Biochemist: Which surface of the target, a DUF4240 domain-containing protein from Rhodobacterales, does this minibinder cover?

The target sequence is: MEPLADDKFWKSIGLIEGTGWSDAKTDLAPLVYFLSKQTDNTIFSFEEALSRKVHALDTRKHYRRMCGFFPGQADTFLYKRLAVVAQGERVFEAILTSPKRYMRWPTDWLEQLLYTAREAYELKHGTEMPFSATVSVESFENESGWRS

The starting binder is: NEEKEEIRENAKLYALFLKEEVEEAEESENPKEDAINFLAEFLAGIGSAKFDEEALEIIVAIAFLAFIYKLTGDEEIKELIEEKLKKLEELVN

Predicted complex (target, then binder):
């Protein structure tokens, strides 16, 4: 599956509302609704693009900045990577290229972003999304990012 | 068993983190702030991880030496860190 083109992906991310102090489902509702009105191929290509960006942040240097010296923070690391993607293209690219630019903030996790394509598909069709991205979002699975 | 593997993996992770801290010290734009933040984060996290006693002693020694290296740039400190990192890597590998 080809990932959604970057300009379209980041425009979709721009639909996320709120500052992270509100309920995550409320913040993500405009994105979920927008995706539910797109073609199935667009929903799948959004999931692919999201998964690839989250996977790209799965490196030891990013972990060190997001989780400090606390080992085994697999879920925390995933949710913080998703929160970085949710901040948009400028923030994502800055942190991707320079992990030291990551700074913690009170609501620096966004687990629910992970499910938005799935939720949009289910809203559109009433059935489970029959698609899985080609790369893993799970922590510690980006081999090149963890090689010494 | 799972606990033994966790202990070994914690030590490996800390060895890599500490090695990277030393490498980053040479390019630090704000050495004092970086040193203080490093030590604070190290102390916050180390209490939550399990280690063999010997590995832990080496890890703590490296962390304080890395703190001094970040502040001073002393190449003798760096050499001592590298010696201890080698010993730690042999212990956990």
């Amino acid at each position: 599956m080809e990932p959604l083109a970057d300009d379209k992906f980041w425009k979709s991310i721009g639909l996320i509302e709120g500052t992270g102090w509100s309920d995550a489902k409320t913040d993500l509702a405009p994105l979920v609704y927008f995706l539910s009105k797109q073609t199935d191929n667009t929903i799948f290509s959004f999931e692919e693009a999201l998964s690839r960006k989250v996977h790209a942040l799965d490196t030891r240097k990013h972990y060190r900045r997001m989780c400090g010296f606390f080992p085994g923070q697999a879920d925390t690391f995933l949710y913080k990577r998703l929160a970085v993607v949710a901040q948009g293209e400028r923030v994502f690219e800055a942190i991707l290229t320079s992990p030291k630019r990551y700074m913690r903030w009170p609501t620096d996790w966004l687990e629910q972003l992970l499910y938005t394509a799935r939720e949009a598909y289910e809203l559109k069709h009433g059935t489970e999304m029959p698609f899985s991205a080609t790369v893993s979002v799970e922590s510690f699975e980006n081999e090149s990012g963890w090689r010494s | 068993n799972e606990e033994k593997e966790e202990i070994r993996e914690n030590a490996k992770l800390y060895a890599l983190f500490l090695k990277e801290e030393v490498e980053e010290a040479e390019e630090s734009e704000n050495p004092k702030e970086d040193a203080i933040n490093f030590l604070a984060e190290f102390l916050a996290g180390i209490g939550s991880a399990k280690f063999d006693e010997e590995a832990l002693e080496i890890i703590v020694a490296i962390a304080f030496l890395a703190f001094i290296y970040k502040l001073t740039g002393d190449e003798e400190i760096k050499e001592l860190i590298e010696e201890k990192l080698k010993k730690l890597e042999e212990l956990v590998n």

Structural biologist: A basic helical patch, including R60, K61, R64 and R65, and a neighbouring loop bearing F69, F70 and P71. The binder meets them with helices 1 and 2. Every structure and binding effect here is computed, not measured.

Biochemist: The first round changes the binder's F to I at position 17 and G to A at position 45. What happens?

Structural biologist: Computed binding goes down sharply. In helix 1, F17 lies against target R60, Y63, R64 and F69, whereas I17 reaches only F69. A45, in helix 2, presses closer to target F69 and F70, but other binder contacts with F70 and P71 disappear. The added methyl may push that loop away.

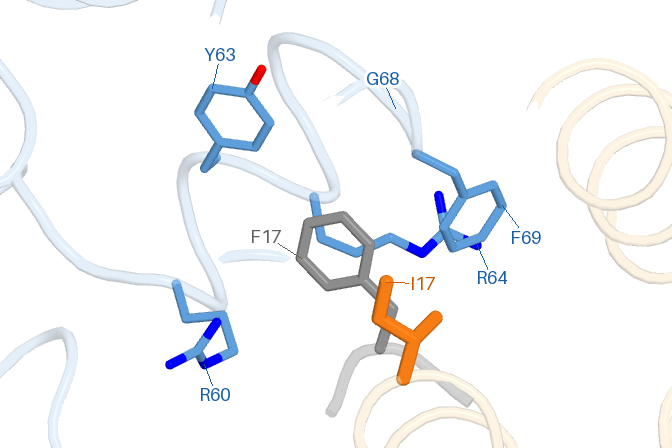
F to I at position 17 near target R60, Y63, R64 and F69, with the old side chain gray, the new orange and target residues blue. Only one of the repeated predictions is pictured each time, with dashes for its possible hydrogen bonds; the description keeps to bonds found in a majority of the models.

Biochemist: What about E to Q at position 21 with G to L at position 45?

Structural biologist: That is expected to reduce affinity greatly, and no reliable binding mode emerges. Glutamine lacks the charge behind binder E21's salt bridge to target R64, and leucine may crowd the loop that G45 only grazes.

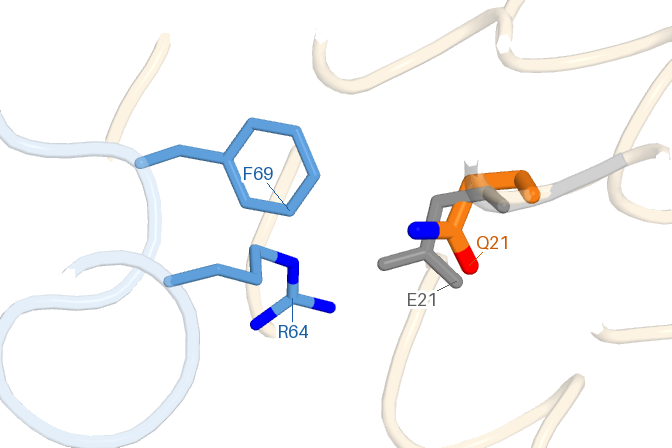
E to Q at position 21, overlaid on the parent pose, near target R64 and F69.

Biochemist: And E to F at position 20 with F to M at position 42?

Structural biologist: The pair is predicted to be very harmful. Binder F20 still touches target R60 but cannot form glutamate's salt bridge. M42 retains the contact with target F69, though a flexible chain may support that ring less well than phenylalanine does.

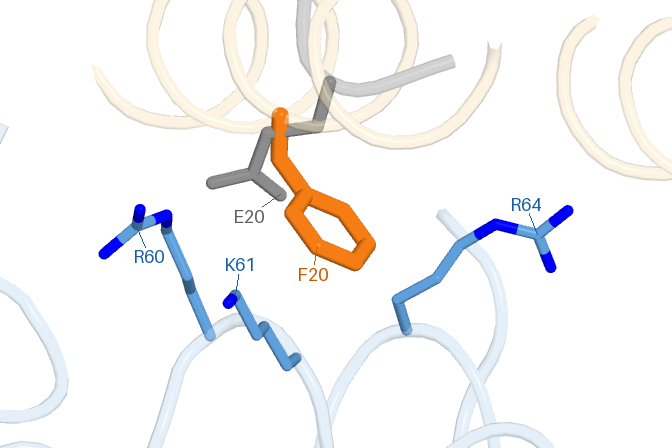
E to F at position 20 beside target R60, K61 and R64.

Biochemist: How do E to A at position 24 and F to Q at position 42 fare?

Structural biologist: Computed binding falls steeply, with no trustworthy placement of the binder. Alanine cannot replace E24's salt bridge to target R65, and glutamine puts a polar group where binder F42 meets target F69. Either could be responsible.

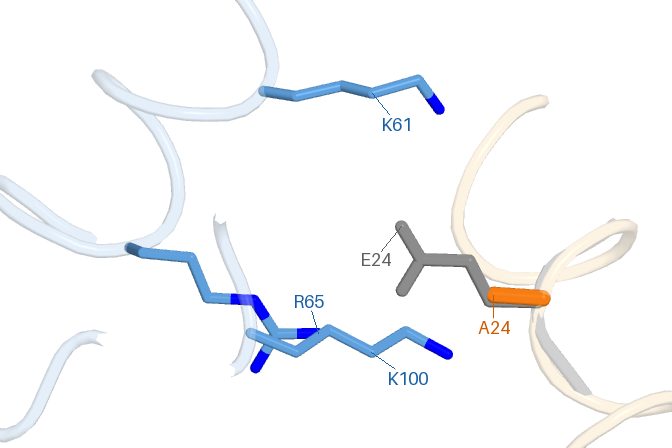
E to A at position 24, overlaid on the parent pose, near target K61, R65 and K100.

Biochemist: What of F to L at position 17 with E to D at position 24?

Structural biologist: These are expected to enhance affinity, so both enter the parent sequence. Binder L17 keeps target R64 and F69 while giving up R60 and Y63. The shorter D24 holds the salt bridge to target R65 and adds one to K100. Binder E20 also pairs with target K61 and L18 reaches F69, though E41 loses its bridge to R64. Better charge pairing may explain the gain, but neither change is tested alone.

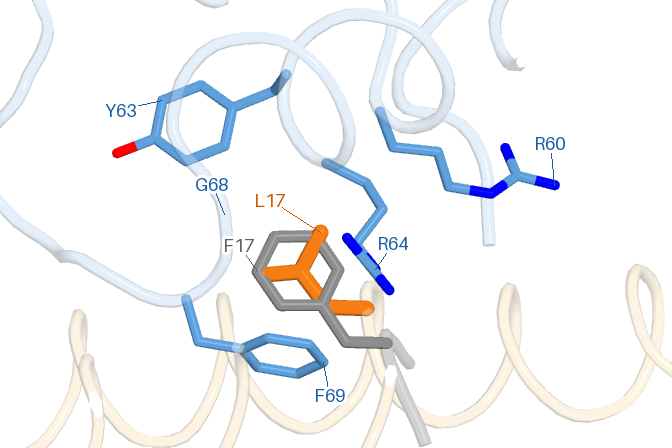
F to L at position 17 among target R60, Y63, R64 and F69.

Biochemist: From that parent, what do N to I at position 10 and L to V at position 17 do?

Structural biologist: Computed binding drops a long way. Binder I10 touches target P71 as asparagine does, but V17 trades target R64 for G68 while keeping F69. The binder shifts, and its E20 pairs with R64 instead of R60. Valine, like isoleucine, branches close to the backbone, which may suit this helical site poorly.

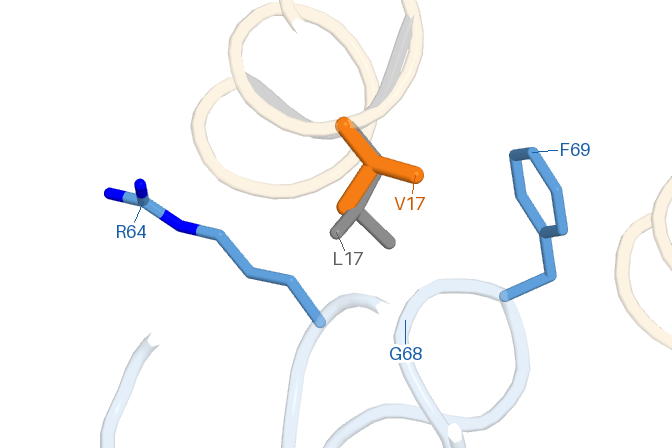
L to V at position 17, with the parent binder overlaid on the new pose, near target R64, G68 and F69.

Biochemist: Suppose Y goes to D at position 14 and E to D at position 21?

Structural biologist: That is predicted to be severely harmful, leaving the pose uncertain. In the parent, binder Y14 rests against target F69 and hydrogen-bonds to its backbone, while E21 touches F69 and pairs with R64. Aspartate may be too short for either job.

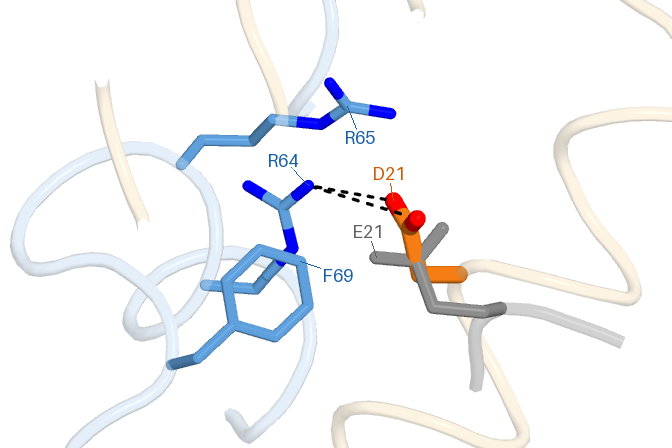
E to D at position 21 near target R64, R65 and F69.

Biochemist: And L to Y at position 17 with E to F at position 21?

Structural biologist: They are expected to reduce affinity drastically, and no convincing complex forms. The original residues both meet target R64 and F69. Adjacent rings could crowd that spot, and phenylalanine forfeits the salt bridge to R64.

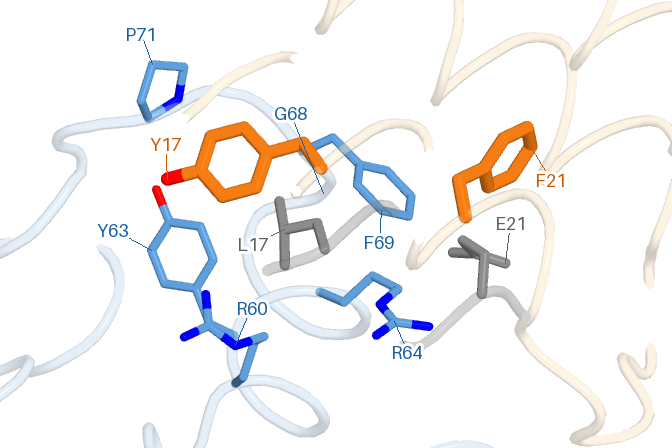
L to Y at position 17 and E to F at position 21 near target R60, Y63, R64 and F69.

Biochemist: How about L to N at position 16 and A to I at position 44?

Structural biologist: Computed binding goes down. Binder L16 touches target S148, whereas N16 hydrogen-bonds to R60 and touches W146. I44 keeps alanine's contact with target F70. However, binder E20 loses its salt bridge to R60, and K19 comes near that arginine, so like charges may offset the new hydrogen bond.

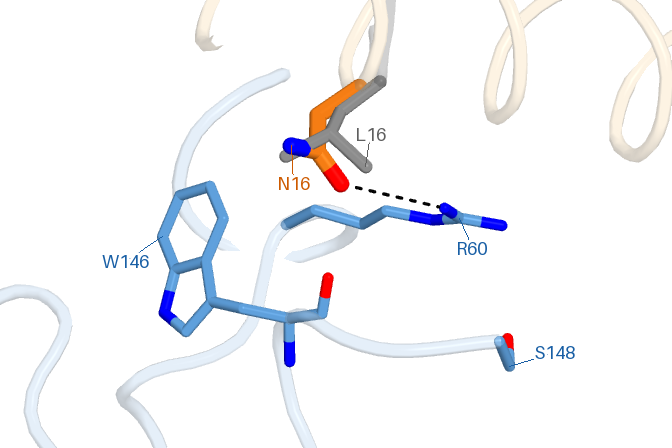
L to N at position 16 near target R60, W146 and S148.

Biochemist: What follows from L to V at position 13 and E to Q at position 20?

Structural biologist: A large fall in computed binding. Binder V13 keeps target P71 but no longer reaches Y63. Q20 hydrogen-bonds to target R60, yet cannot keep the salt bridges to R60 and K61, and binder D24 loses its pairing with K100. As with phenylalanine at 20, the missing charge is a plausible cost.

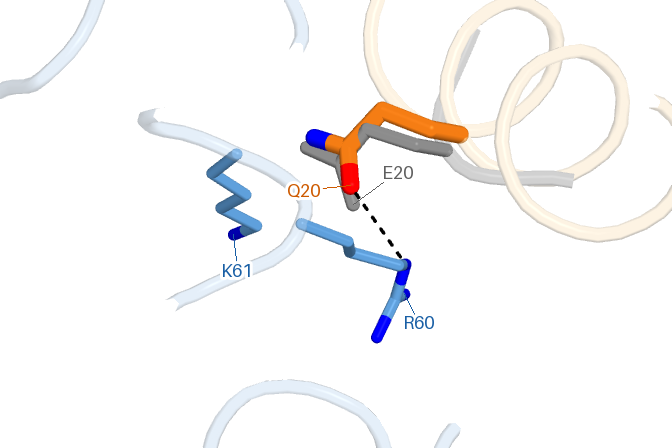
E to Q at position 20 beside target R60 and K61.

Biochemist: What about S to M at position 48 and A to I at position 49?

Structural biologist: These are predicted to be highly harmful, and the binder finds no dependable position. Its S48, ending helix 2, and A49, in the following loop, sit against target F70 and P71 respectively. There may be room only for small side chains.

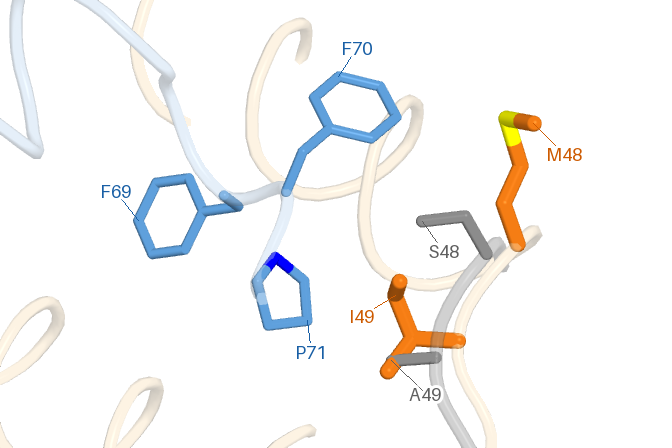
S to M at position 48 and A to I at position 49 near target F69, F70 and P71.

Biochemist: And Y to D at position 14, this time with N to D at position 37?

Structural biologist: The combination is expected to reduce affinity substantially. In helix 2, binder D37 turns a hydrogen bond with target R64 into a salt bridge. But D14 hardly reaches target F69 and loses the backbone hydrogen bond. Both rounds removing this tyrosine fare badly, suggesting that it matters.

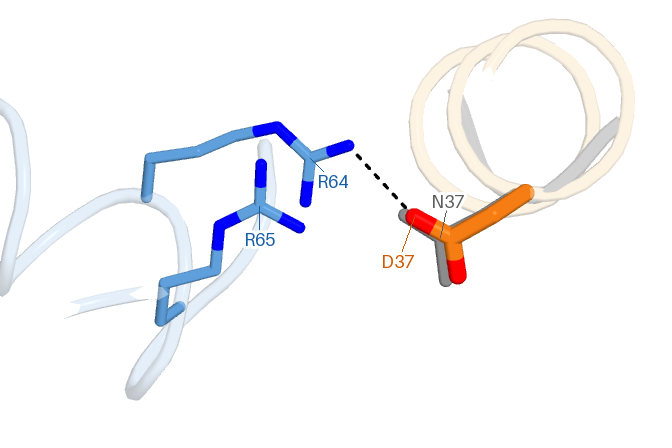
N to D at position 37 near target R64 and R65.

Biochemist: What do L to G at position 16 and N to E at position 37 bring?

Structural biologist: They are predicted to be helpful, and both join the parent sequence. Binder E37 replaces the hydrogen bond to target R64 with salt bridges to R64 and R65. G16 gives up target S148 and only brushes R60, while binder L17 and E20 settle against R60, and D24 switches from K100 to K61. The added charge and the freed space could each contribute.

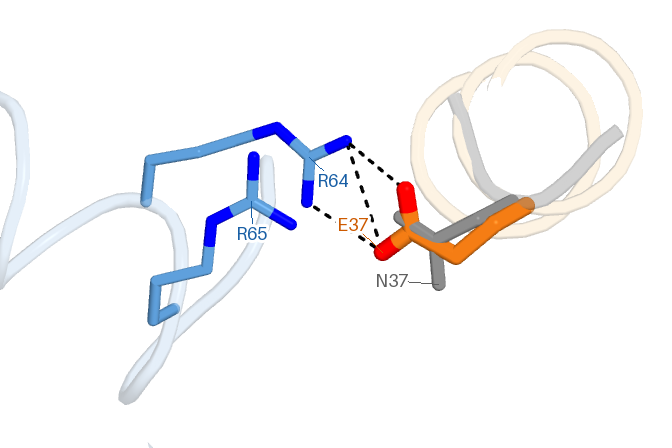
N to E at position 37 near target R64 and R65.

Biochemist: On that background, what about L to E at position 13 and I to M at position 68?

Structural biologist: Computed binding goes down heavily. Binder E13 keeps target P71 and hydrogen-bonds to the G72 backbone, but loses Y63. Salt bridges from binder E20 to target R60 and from D24 to K61 also vanish. A charge may sit badly in this nonpolar spot. The binder's position 68, in helix 3, has no lasting target contact with either residue, so contacts cannot explain any part it plays.

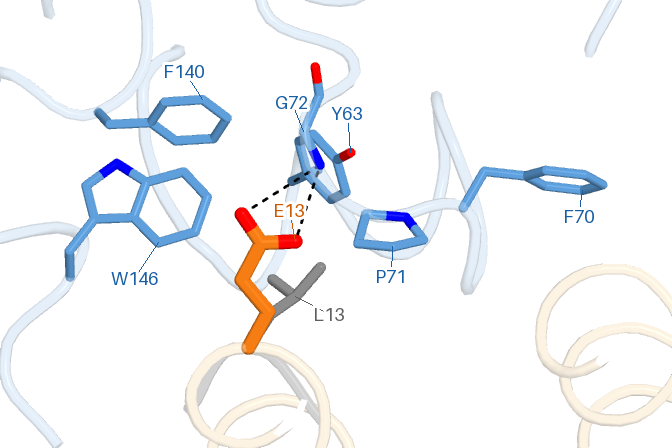
L to E at position 13 near target Y63, P71 and G72.

Biochemist: And A to L at position 44 with G to D at position 45?

Structural biologist: That is expected to reduce affinity. Binder D45 touches target F69 and F70 and hydrogen-bonds to their backbone, but L44 loses alanine's contact with F70. Binder L18 leaves F69, and E41 replaces E37 as a partner of target R64. The extra bulk may disturb the fit, and burying aspartate may cost more than its hydrogen bonds repay.

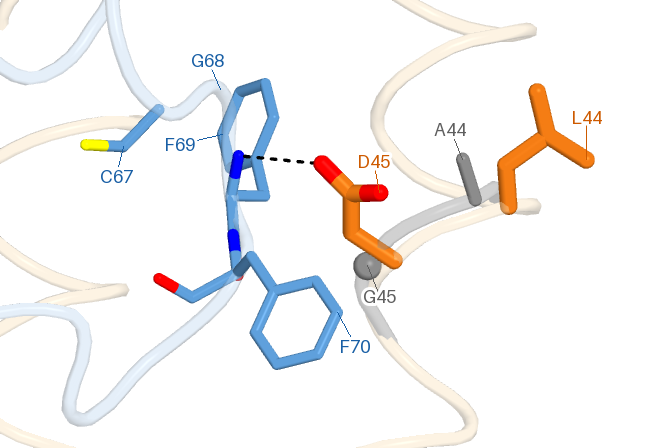
A to L at position 44 and G to D at position 45 beside target G68, F69 and F70.

Biochemist: What about L to N at position 17 and L to R at position 18?

Structural biologist: Those are predicted to be very harmful, with no credible bound arrangement. Both binder leucines cover target F69, and L17 also meets R60 and R64. Polar replacements probably weaken that cover, and arginine adds positive charge near a basic surface.

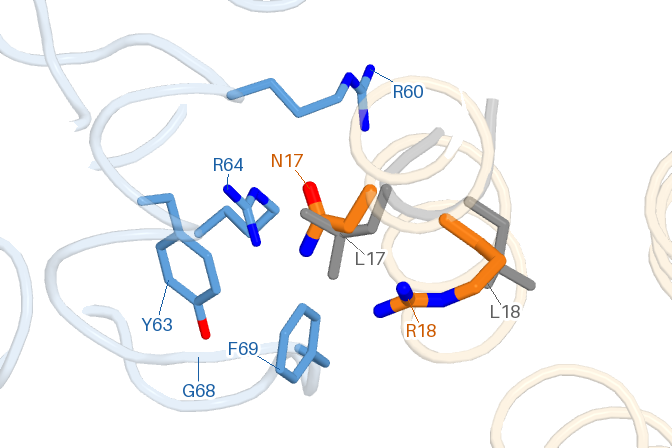
L to N at position 17 and L to R at position 18 near target R60, R64 and F69.

Biochemist: Which design comes out best overall?

Structural biologist: The one carrying L to G at position 16, F to L at position 17, E to D at position 24 and N to E at position 37. Its computed binding is far better than the starting binder's, and its interface is modelled with confidence.

Its sequence is: NEEKEEIRENAKLYAGLLKEEVEDAEESENPKEDAIEFLAEFLAGIGSAKFDEEALEIIVAIAFLAFIYKLTGDEEIKELIEEKLKKLEELVN

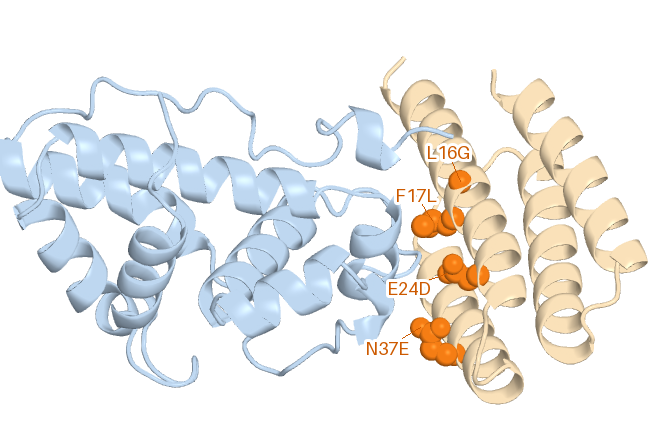
The final complex, with the target pale blue, the binder pale orange and side chains differing from the start as orange spheres.

Biochemist: So what does this target want from a binder?

Structural biologist: The predictions favor a nonpolar cradle for its loop, bordered by acids. Binder Y14, L17, L18, F38 and F42 surround target F69, with Y14 also hydrogen-bonding to its backbone, and L13 spans Y63 and P71. On the basic patch, binder E20 pairs with target R60 and K61, E21 with R64, D24 with K61 and R65, and E37 with R64 and R65. Binder D34 and E41 extend the pairing to target K100 and R104.

Because the changes come in pairs, individual preferences remain inferences. Still, the predictions favor small residues at binder positions 44, 45, 48 and 49, and tolerate glycine at 16. They argue against adding bulk beside the target's loop, neutralizing the acids at 20, 21 or 24, placing isoleucine or valine at 17, and swapping the cradle's side chains for small polar or charged ones.